Mutations in a nanobody designed against ATP synthase subunit F

The target was ATP synthase subunit F from Thermoproteota: MAARRVVVVADTYTVYAFRLLGVEGYSVNSPREAARVVESLIPREDVGLVLLSAEYFDEAREAVDRFRRARSDAVIARLPTVREPGRPMDVQRELLRALGMG

The starting nanobody, numbered sequentially along its chain, was: EVQLQASGGGLVQAGGSLRLSCAASRSIFSFSIAGWYRQAPGKQRELVASIASDGGTVYPDSVKGRFAISRDNAENTVYLQMNSLKPEDTAVYYCNTLLFNYKNFWGQGTQVTVSS

All structures and effects on binding reported here came from computation, not from experiment.

The first candidate changed Ser50 to Thr and Val58 to Thr in the nanobody's CDR2. Ser50 had hydrogen-bonded to target Ser40, and Val58 had rested against target Arg36 and Val37. Predicted binding was greatly reduced, and the starting sequence remained the working design. No reliable binding arrangement emerged. An added methyl group may have crowded position 50, or a hydroxyl may have suited the nonpolar contact at 58 poorly.

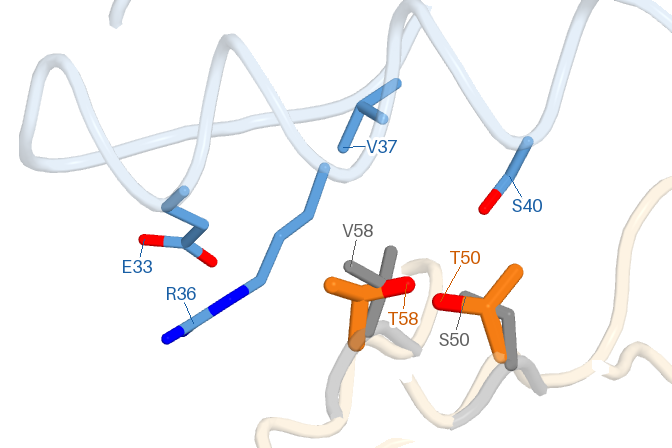
Ser50 to Thr and Val58 to Thr overlaid on the earlier pose, with old side chains gray, new ones orange, and target Glu33, Arg36, Val37 and Ser40 blue. In every panel, a dashed line is a polar contact in that particular model; the discussion ignores those that don't recur across predictions.

The next candidate combined Ser50 to Leu with Tyr102 to Pro, replacing the partner of target Ser40 and a CDR3 ring that lay against target Arg66 and Ala70. The calculation strongly disfavored the pair, which was dropped. The nanobody could not be placed with confidence. Leucine cannot make the serine's hydrogen bond, and proline might have distorted the loop.

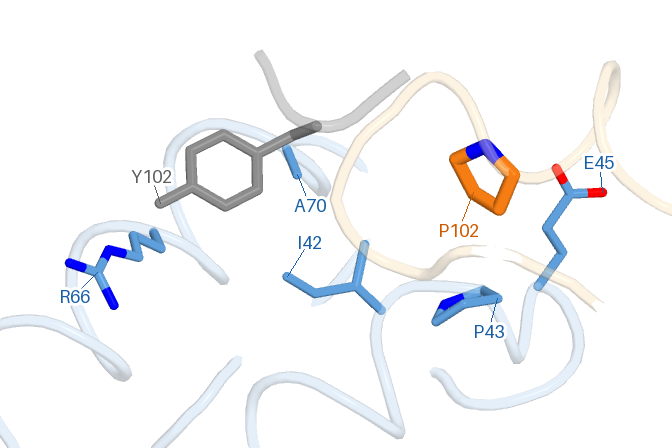
Tyr102 to Pro overlaid on the earlier pose near target Ile42, Arg66 and Ala70.

Ser32 to Leu was then paired with Val58 to Leu. Ser32, in CDR1, had no consistent partner, whereas Val58 touched target Arg36 and Val37. This pair was expected to enhance affinity and was adopted. Leu32 reached target Arg66, Leu58 kept the valine's contacts, and nanobody Glu46 no longer lay near the like-charged target Glu24. New packing against the aliphatic part of the arginine plausibly helped, although neither mutation was tested alone.

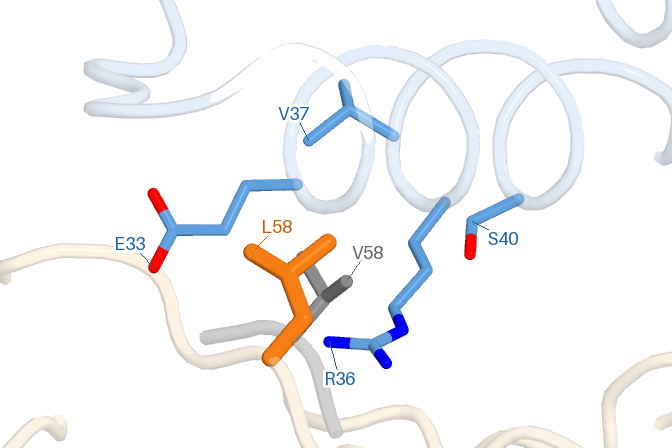
Val58 to Leu beside target Arg36, Val37 and Ser40.

Another candidate changed Ala52 to Trp and returned Leu58 to Val. Both sat in CDR2, where Ala52 grazed target Arg36 and Leu58 met target Arg36 and Val37. Predicted binding improved, and this became the working design. Trp52 lay against Arg36 and hydrogen-bonded to target Glu39, while Val58 retained both partners. Nanobody Lys64 gained a salt bridge to target Glu33, although Glu46 again approached target Glu24. The indole's added contacts may have contributed to the gain.

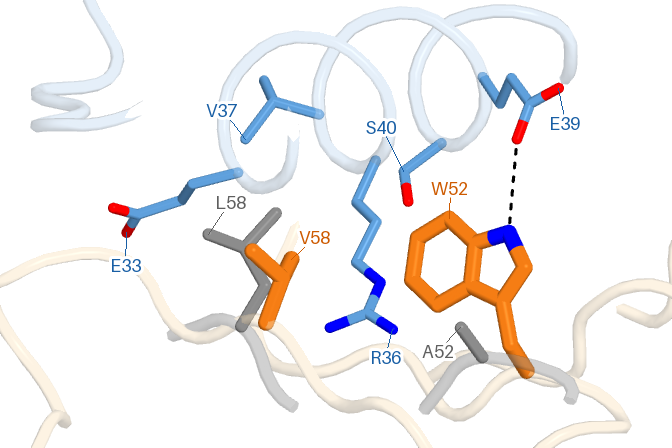
Ala52 to Trp and Leu58 to Val with target Glu33, Arg36, Val37 and Glu39.

Asp54 to Asn and Gly56 to Arg followed, also in CDR2. Asp54 had formed a salt bridge with target Arg36, which Gly56 only brushed. A large reduction in affinity was predicted, so neither was kept. The modelled complex was uncertain. Removing a negative charge and adding a positive one beside Arg36 probably turned attraction into repulsion.

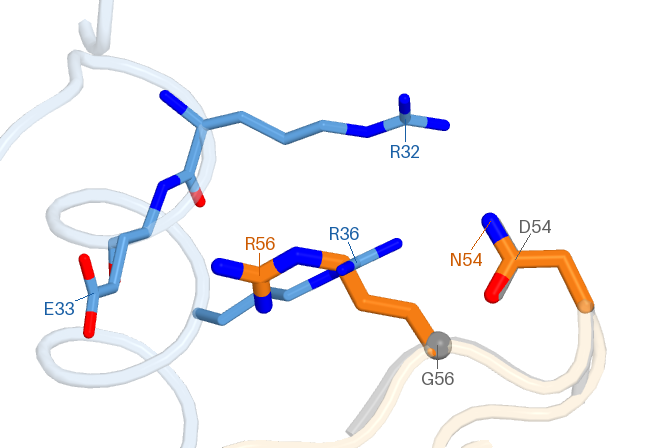
Asp54 to Asn and Gly56 to Arg overlaid on the earlier pose near target Arg32, Glu33 and Arg36.

The next candidate carried Phe31 to Ala, Trp52 to Ser and Phe100 to Arg. Neither Phe31 in CDR1 nor Phe100 in CDR3 touched the target consistently, while Trp52 engaged target Arg36 and Glu39. The calculation favored the combination, and all three were carried forward. Ala31 and Arg100 had no stable partners, and Ser52 only skimmed Arg36. Nanobody Asp61 gained a salt bridge to target Arg19 and Tyr102 reached target Arg69, but the Lys64 salt bridge and a backbone hydrogen bond from Leu47 to target Tyr26 disappeared. These mixed changes did not clearly explain the result, though the tryptophan was evidently dispensable.

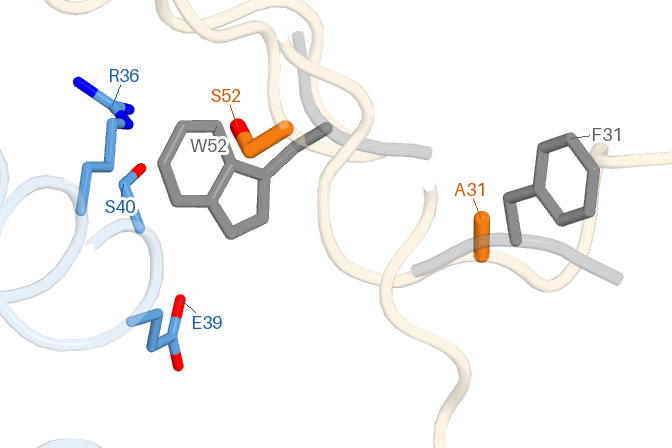
Trp52 to Ser and Phe31 to Ala with target Arg36, Glu39 and Ser40.

Gly56 to Thr was then combined with Tyr102 to Gly. Gly56 had little contact with target Arg36, and Tyr102 lay against target Arg66, Arg69 and Ala70. Predicted binding was improved, making this the working design. Thr56 contacted target Arg32 and Arg36, and Leu32 now also met target Glu39, while Gly102 merely grazed target Ile42 and Ala70. Closer packing by CDR1 and CDR2 may have outweighed the loss of the ring.

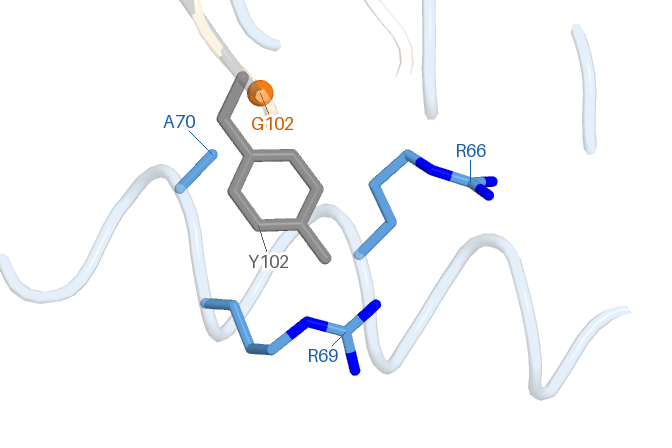
Tyr102 to Gly near target Arg66, Arg69 and Ala70.

Ile33 to Arg, Ser50 to Leu and Val58 to Tyr came next. Ile33, in CDR1, had touched target Arg36 and Glu39, Ser50 had bonded to target Ser40, and Val58 had met target Arg36 and Val37. The set was expected to reduce affinity sharply and was discarded. No dependable placement was found. Three larger side chains may have overfilled the space along this target helix, besides removing the hydrogen bond.

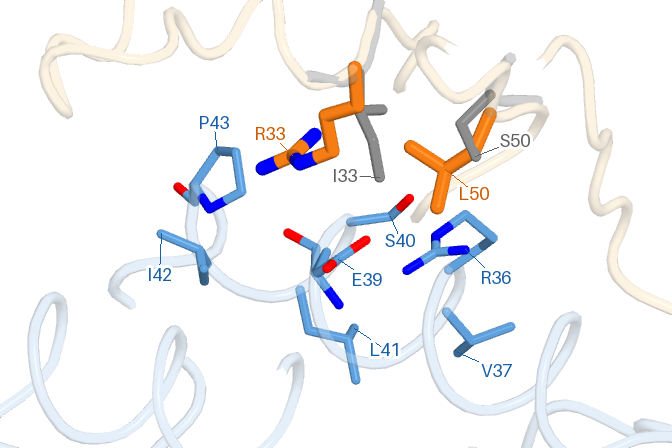
Ile33 to Arg and Ser50 to Leu overlaid on the earlier pose near target Arg36, Glu39 and Ser40.

A further candidate changed Leu32 to Tyr, at the contact with target Glu39 and Arg66, and Val58 to Arg, at the contact with target Arg36 and Val37. Predicted binding fell steeply, and the working design stood. The binding geometry was unresolved. A positive charge next to Arg36 was a plausible cause, but the tyrosine could not be excluded.

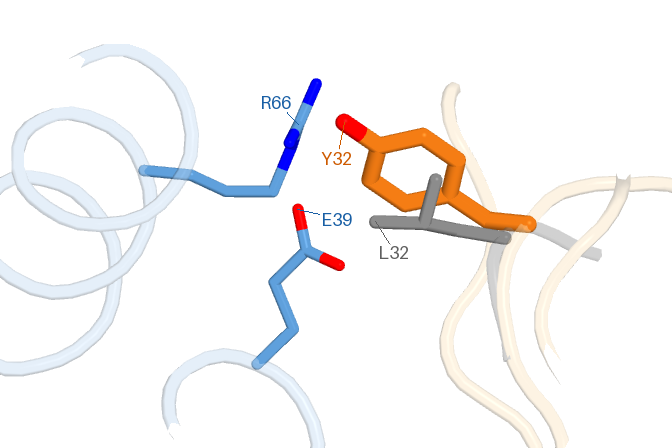
Leu32 to Tyr overlaid on the earlier pose near target Glu39 and Arg66.

In CDR3, Leu98 to Tyr was paired with Gly102 to Ser. Leu98 had rested on target Glu39 and Ile42, and Gly102 had lightly touched target Ile42 and Ala70. The pair was strongly disfavored by the calculation and set aside. Tyr98 kept Ile42 and reached Ala70 but lost Glu39, and Ser102 only brushed Ala70. Nanobody Ser52, which had settled against target Arg36, lost that contact, and Asn104 left target Pro43. The larger ring may have displaced neighboring parts of the interface.

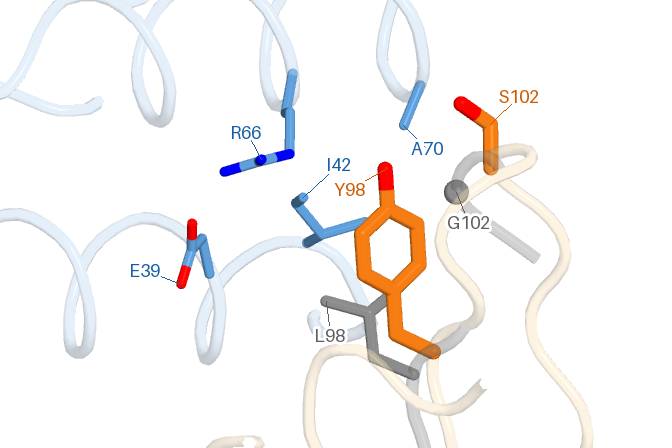
Leu98 to Tyr and Gly102 to Ser with target Glu39, Ile42, Arg66 and Ala70.

Val58 to Glu and Gly102 to Asn then altered the contact with target Arg36 and Val37 and the light touch on target Ile42 and Ala70, respectively. Affinity was expected to be much lower, so the working design was retained. The prediction gave no trustworthy complex. Although glutamate could in principle pair with Arg36, its charge may have been costly against nonpolar Val37.

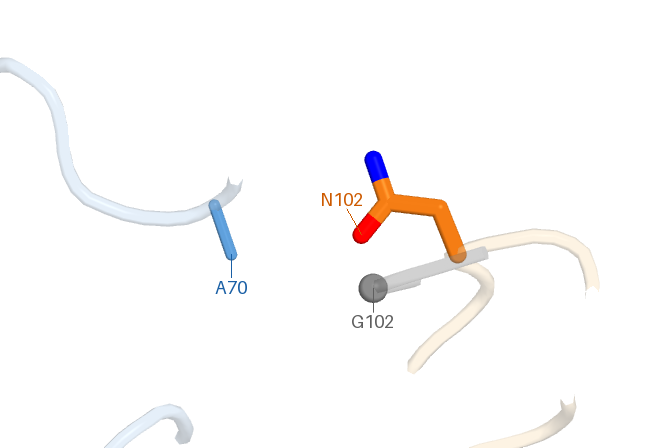
Gly102 to Asn overlaid on the earlier pose near target Ala70.

The next candidate introduced Leu32 to Met and Ser50 to Asn. Leu32 had touched target Glu39 and Arg66, and Ser50 had bonded to target Ser40. Predicted binding was markedly reduced, and both were rejected. Met32 preserved the leucine's contacts, but Asn50 bonded to the backbone of target Arg36 instead of Ser40. Nanobody Gln44 lost target Asp46, Ser52 lost Arg36, and Glu46 moved away from target Glu24. The redirected hydrogen bond may have shifted the nanobody unfavorably.

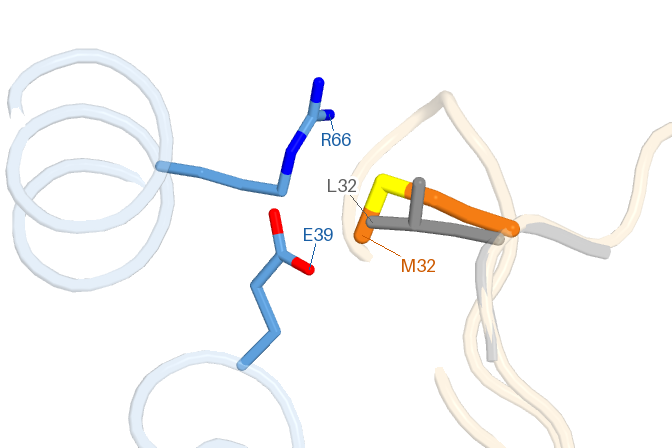
Leu32 to Met beside target Glu39 and Arg66.

Ile33 to Phe, Val58 to Ser and Leu98 to His replaced three aliphatic residues. On the target, Ile33 had met Arg36 and Glu39, Val58 had met Arg36 and Val37, and Leu98 had met Glu39 and Ile42. The calculation weighed heavily against this candidate, which was not kept. Its position on the target was uncertain. Rigid rings at 33 and 98 and a small polar group at 58 probably matched the helix surface less well.

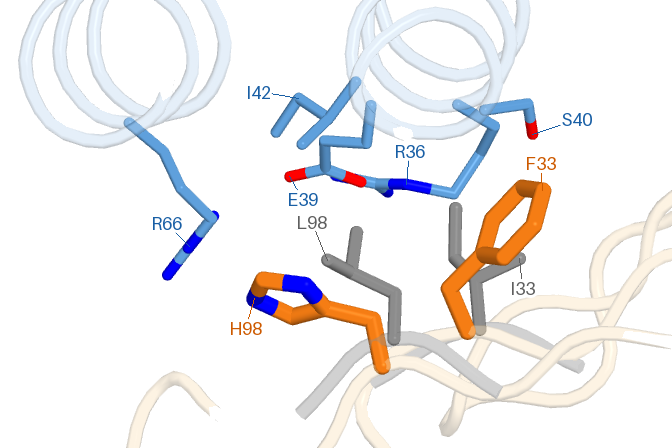
Ile33 to Phe and Leu98 to His overlaid on the earlier pose near target Arg36, Glu39 and Ile42.

Ile33 to Val, Ser50 to Lys and Leu98 to Phe were tried together. Ile33 and Leu98 had flanked target Glu39, and Ser50 had bonded to the adjacent target Ser40. These mutations were expected to reduce affinity severely and were dropped. No well-defined complex was obtained. A long, charged lysine seemed a poor substitute for the serine, though the other changes may also have disturbed packing.

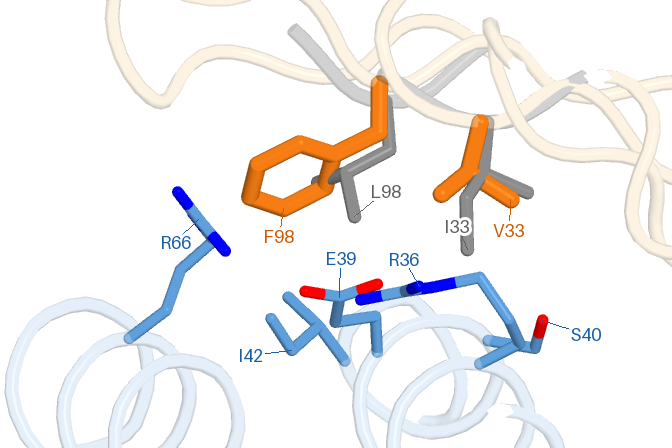
Ile33 to Val and Leu98 to Phe overlaid on the earlier pose near target Arg36, Glu39 and Ile42.

Another candidate combined Ser52 to Gly, Gly102 to Leu and Asn104 to Lys. Ser52 had touched target Arg36, Gly102 had grazed target Ile42 and Ala70, and Asn104, in CDR3, had rested on target Pro43. Predicted binding was far weaker, leaving the working design in place. The nanobody bound differently in the model: the Gly52 backbone hydrogen-bonded to target Gln92, Leu102 met target Met1, Arg4, Val6 and Leu99, and Lys104 met target Met101. These contacts apparently did not compensate for leaving the original site.

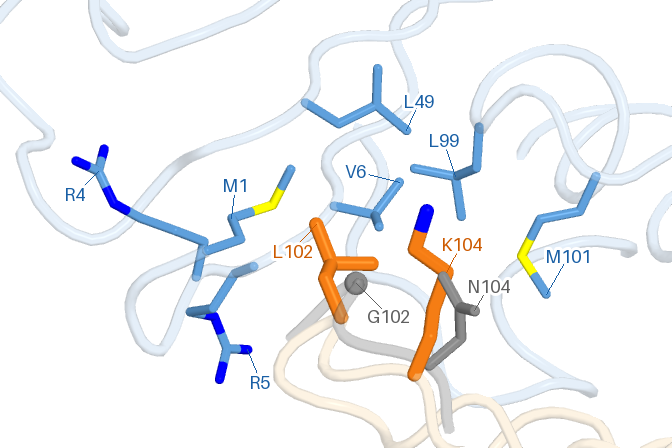
Gly102 to Leu and Asn104 to Lys, with the earlier nanobody overlaid on the new pose, near target Met1, Arg4, Val6, Leu99 and Met101.

Leu32 to Phe was then paired with Thr56 to Ser. Leu32 had contacted target Glu39 and Arg66, and Thr56 had contacted target Arg32 and Arg36. Predicted binding was essentially unchanged, and the working design was kept. Phe32 held the same partners, Ser56 only brushed its arginines, and nanobody Asp61 lost a hydrogen bond to target Ser27. Position 32 thus appeared to accommodate a ring, although opposing effects could have cancelled.

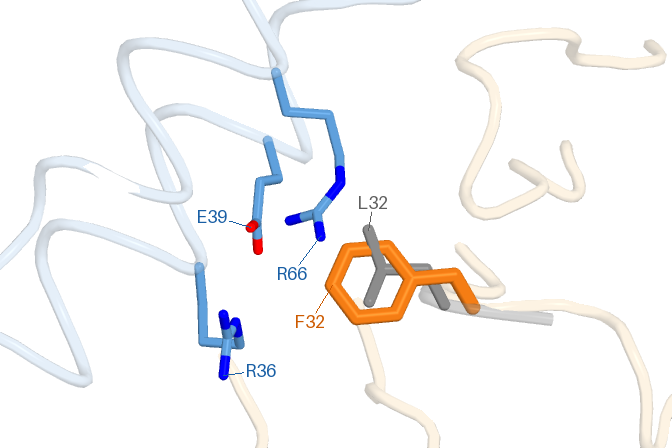
Leu32 to Phe with target Arg36, Glu39 and Arg66.

Leu32 to Met and Ser50 to Met again altered the contact with target Glu39 and Arg66 and the hydrogen bond to target Ser40. The calculation strongly disfavored the pair, and it was not adopted. The nanobody had no reliable placement. Since Met32 had earlier preserved its contacts, loss of the serine was the likelier cause.

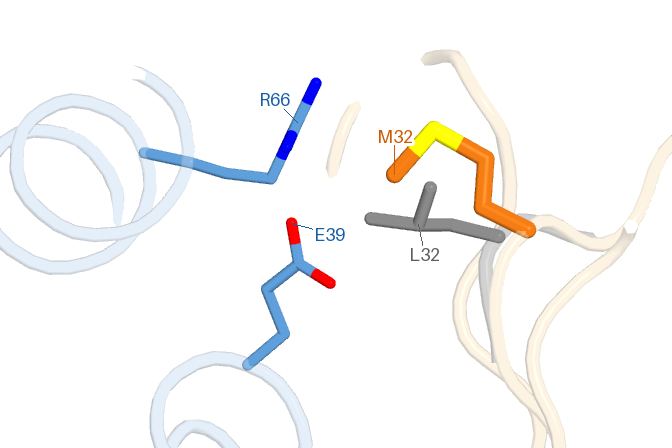
Leu32 to Met overlaid on the earlier pose near target Glu39 and Arg66.

The best design overall carried Phe31 to Ala, Ser32 to Leu, Ala52 to Ser, Gly56 to Thr, Phe100 to Arg and Tyr102 to Gly. Its interface was modelled with confidence, and its predicted binding was greatly improved over the start. Its sequence was: EVQLQASGGGLVQAGGSLRLSCAASRSIFSALIAGWYRQAPGKQRELVASISSDGTTVYPDSVKGRFAISRDNAENTVYLQMNSLKPEDTAVYYCNTLLRNGKNFWGQGTQVTVSS

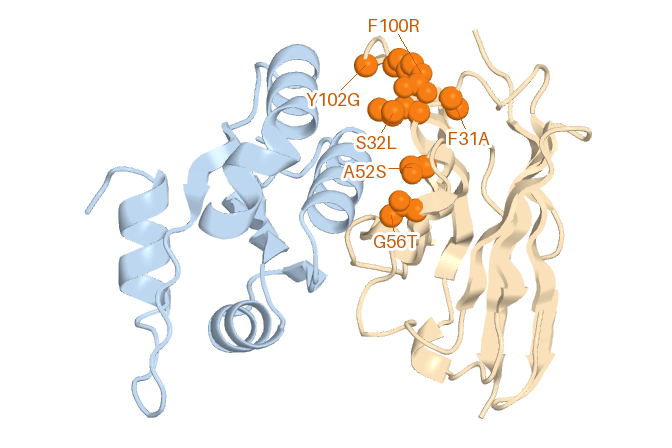
The final complex, with the target pale blue, the nanobody pale orange and side chains that differ from the start as orange spheres.

The predictions favored a close fit along the target helix bearing Arg36, Val37, Glu39 and Ser40. On the nanobody, this meant serine at 50 to bond with Ser40, valine or leucine at 58 against Val37, aspartate at 54 to pair with Arg36, and aliphatic Ile33 and Leu98 around Glu39. Leucine or phenylalanine at 32 covered target Arg66, and small residues sufficed at 52, 56 and 102. The unmutated framework supplied the rest: Tyr37 and Arg45 bonded to target Ser40 and Arg44, Leu47 and Pro60 met target Tyr26, Asp61 paired with target Arg19, and Trp106 joined CDR3 Asn96 and Asn104 at target Pro43.

Because mutations always came in groups, individual preferences remained inferences. The calculations nevertheless argued against replacing Ser50, putting polar, charged or aromatic residues at 58, placing rings at 33 or 98, and adding positive charge beside target Arg36.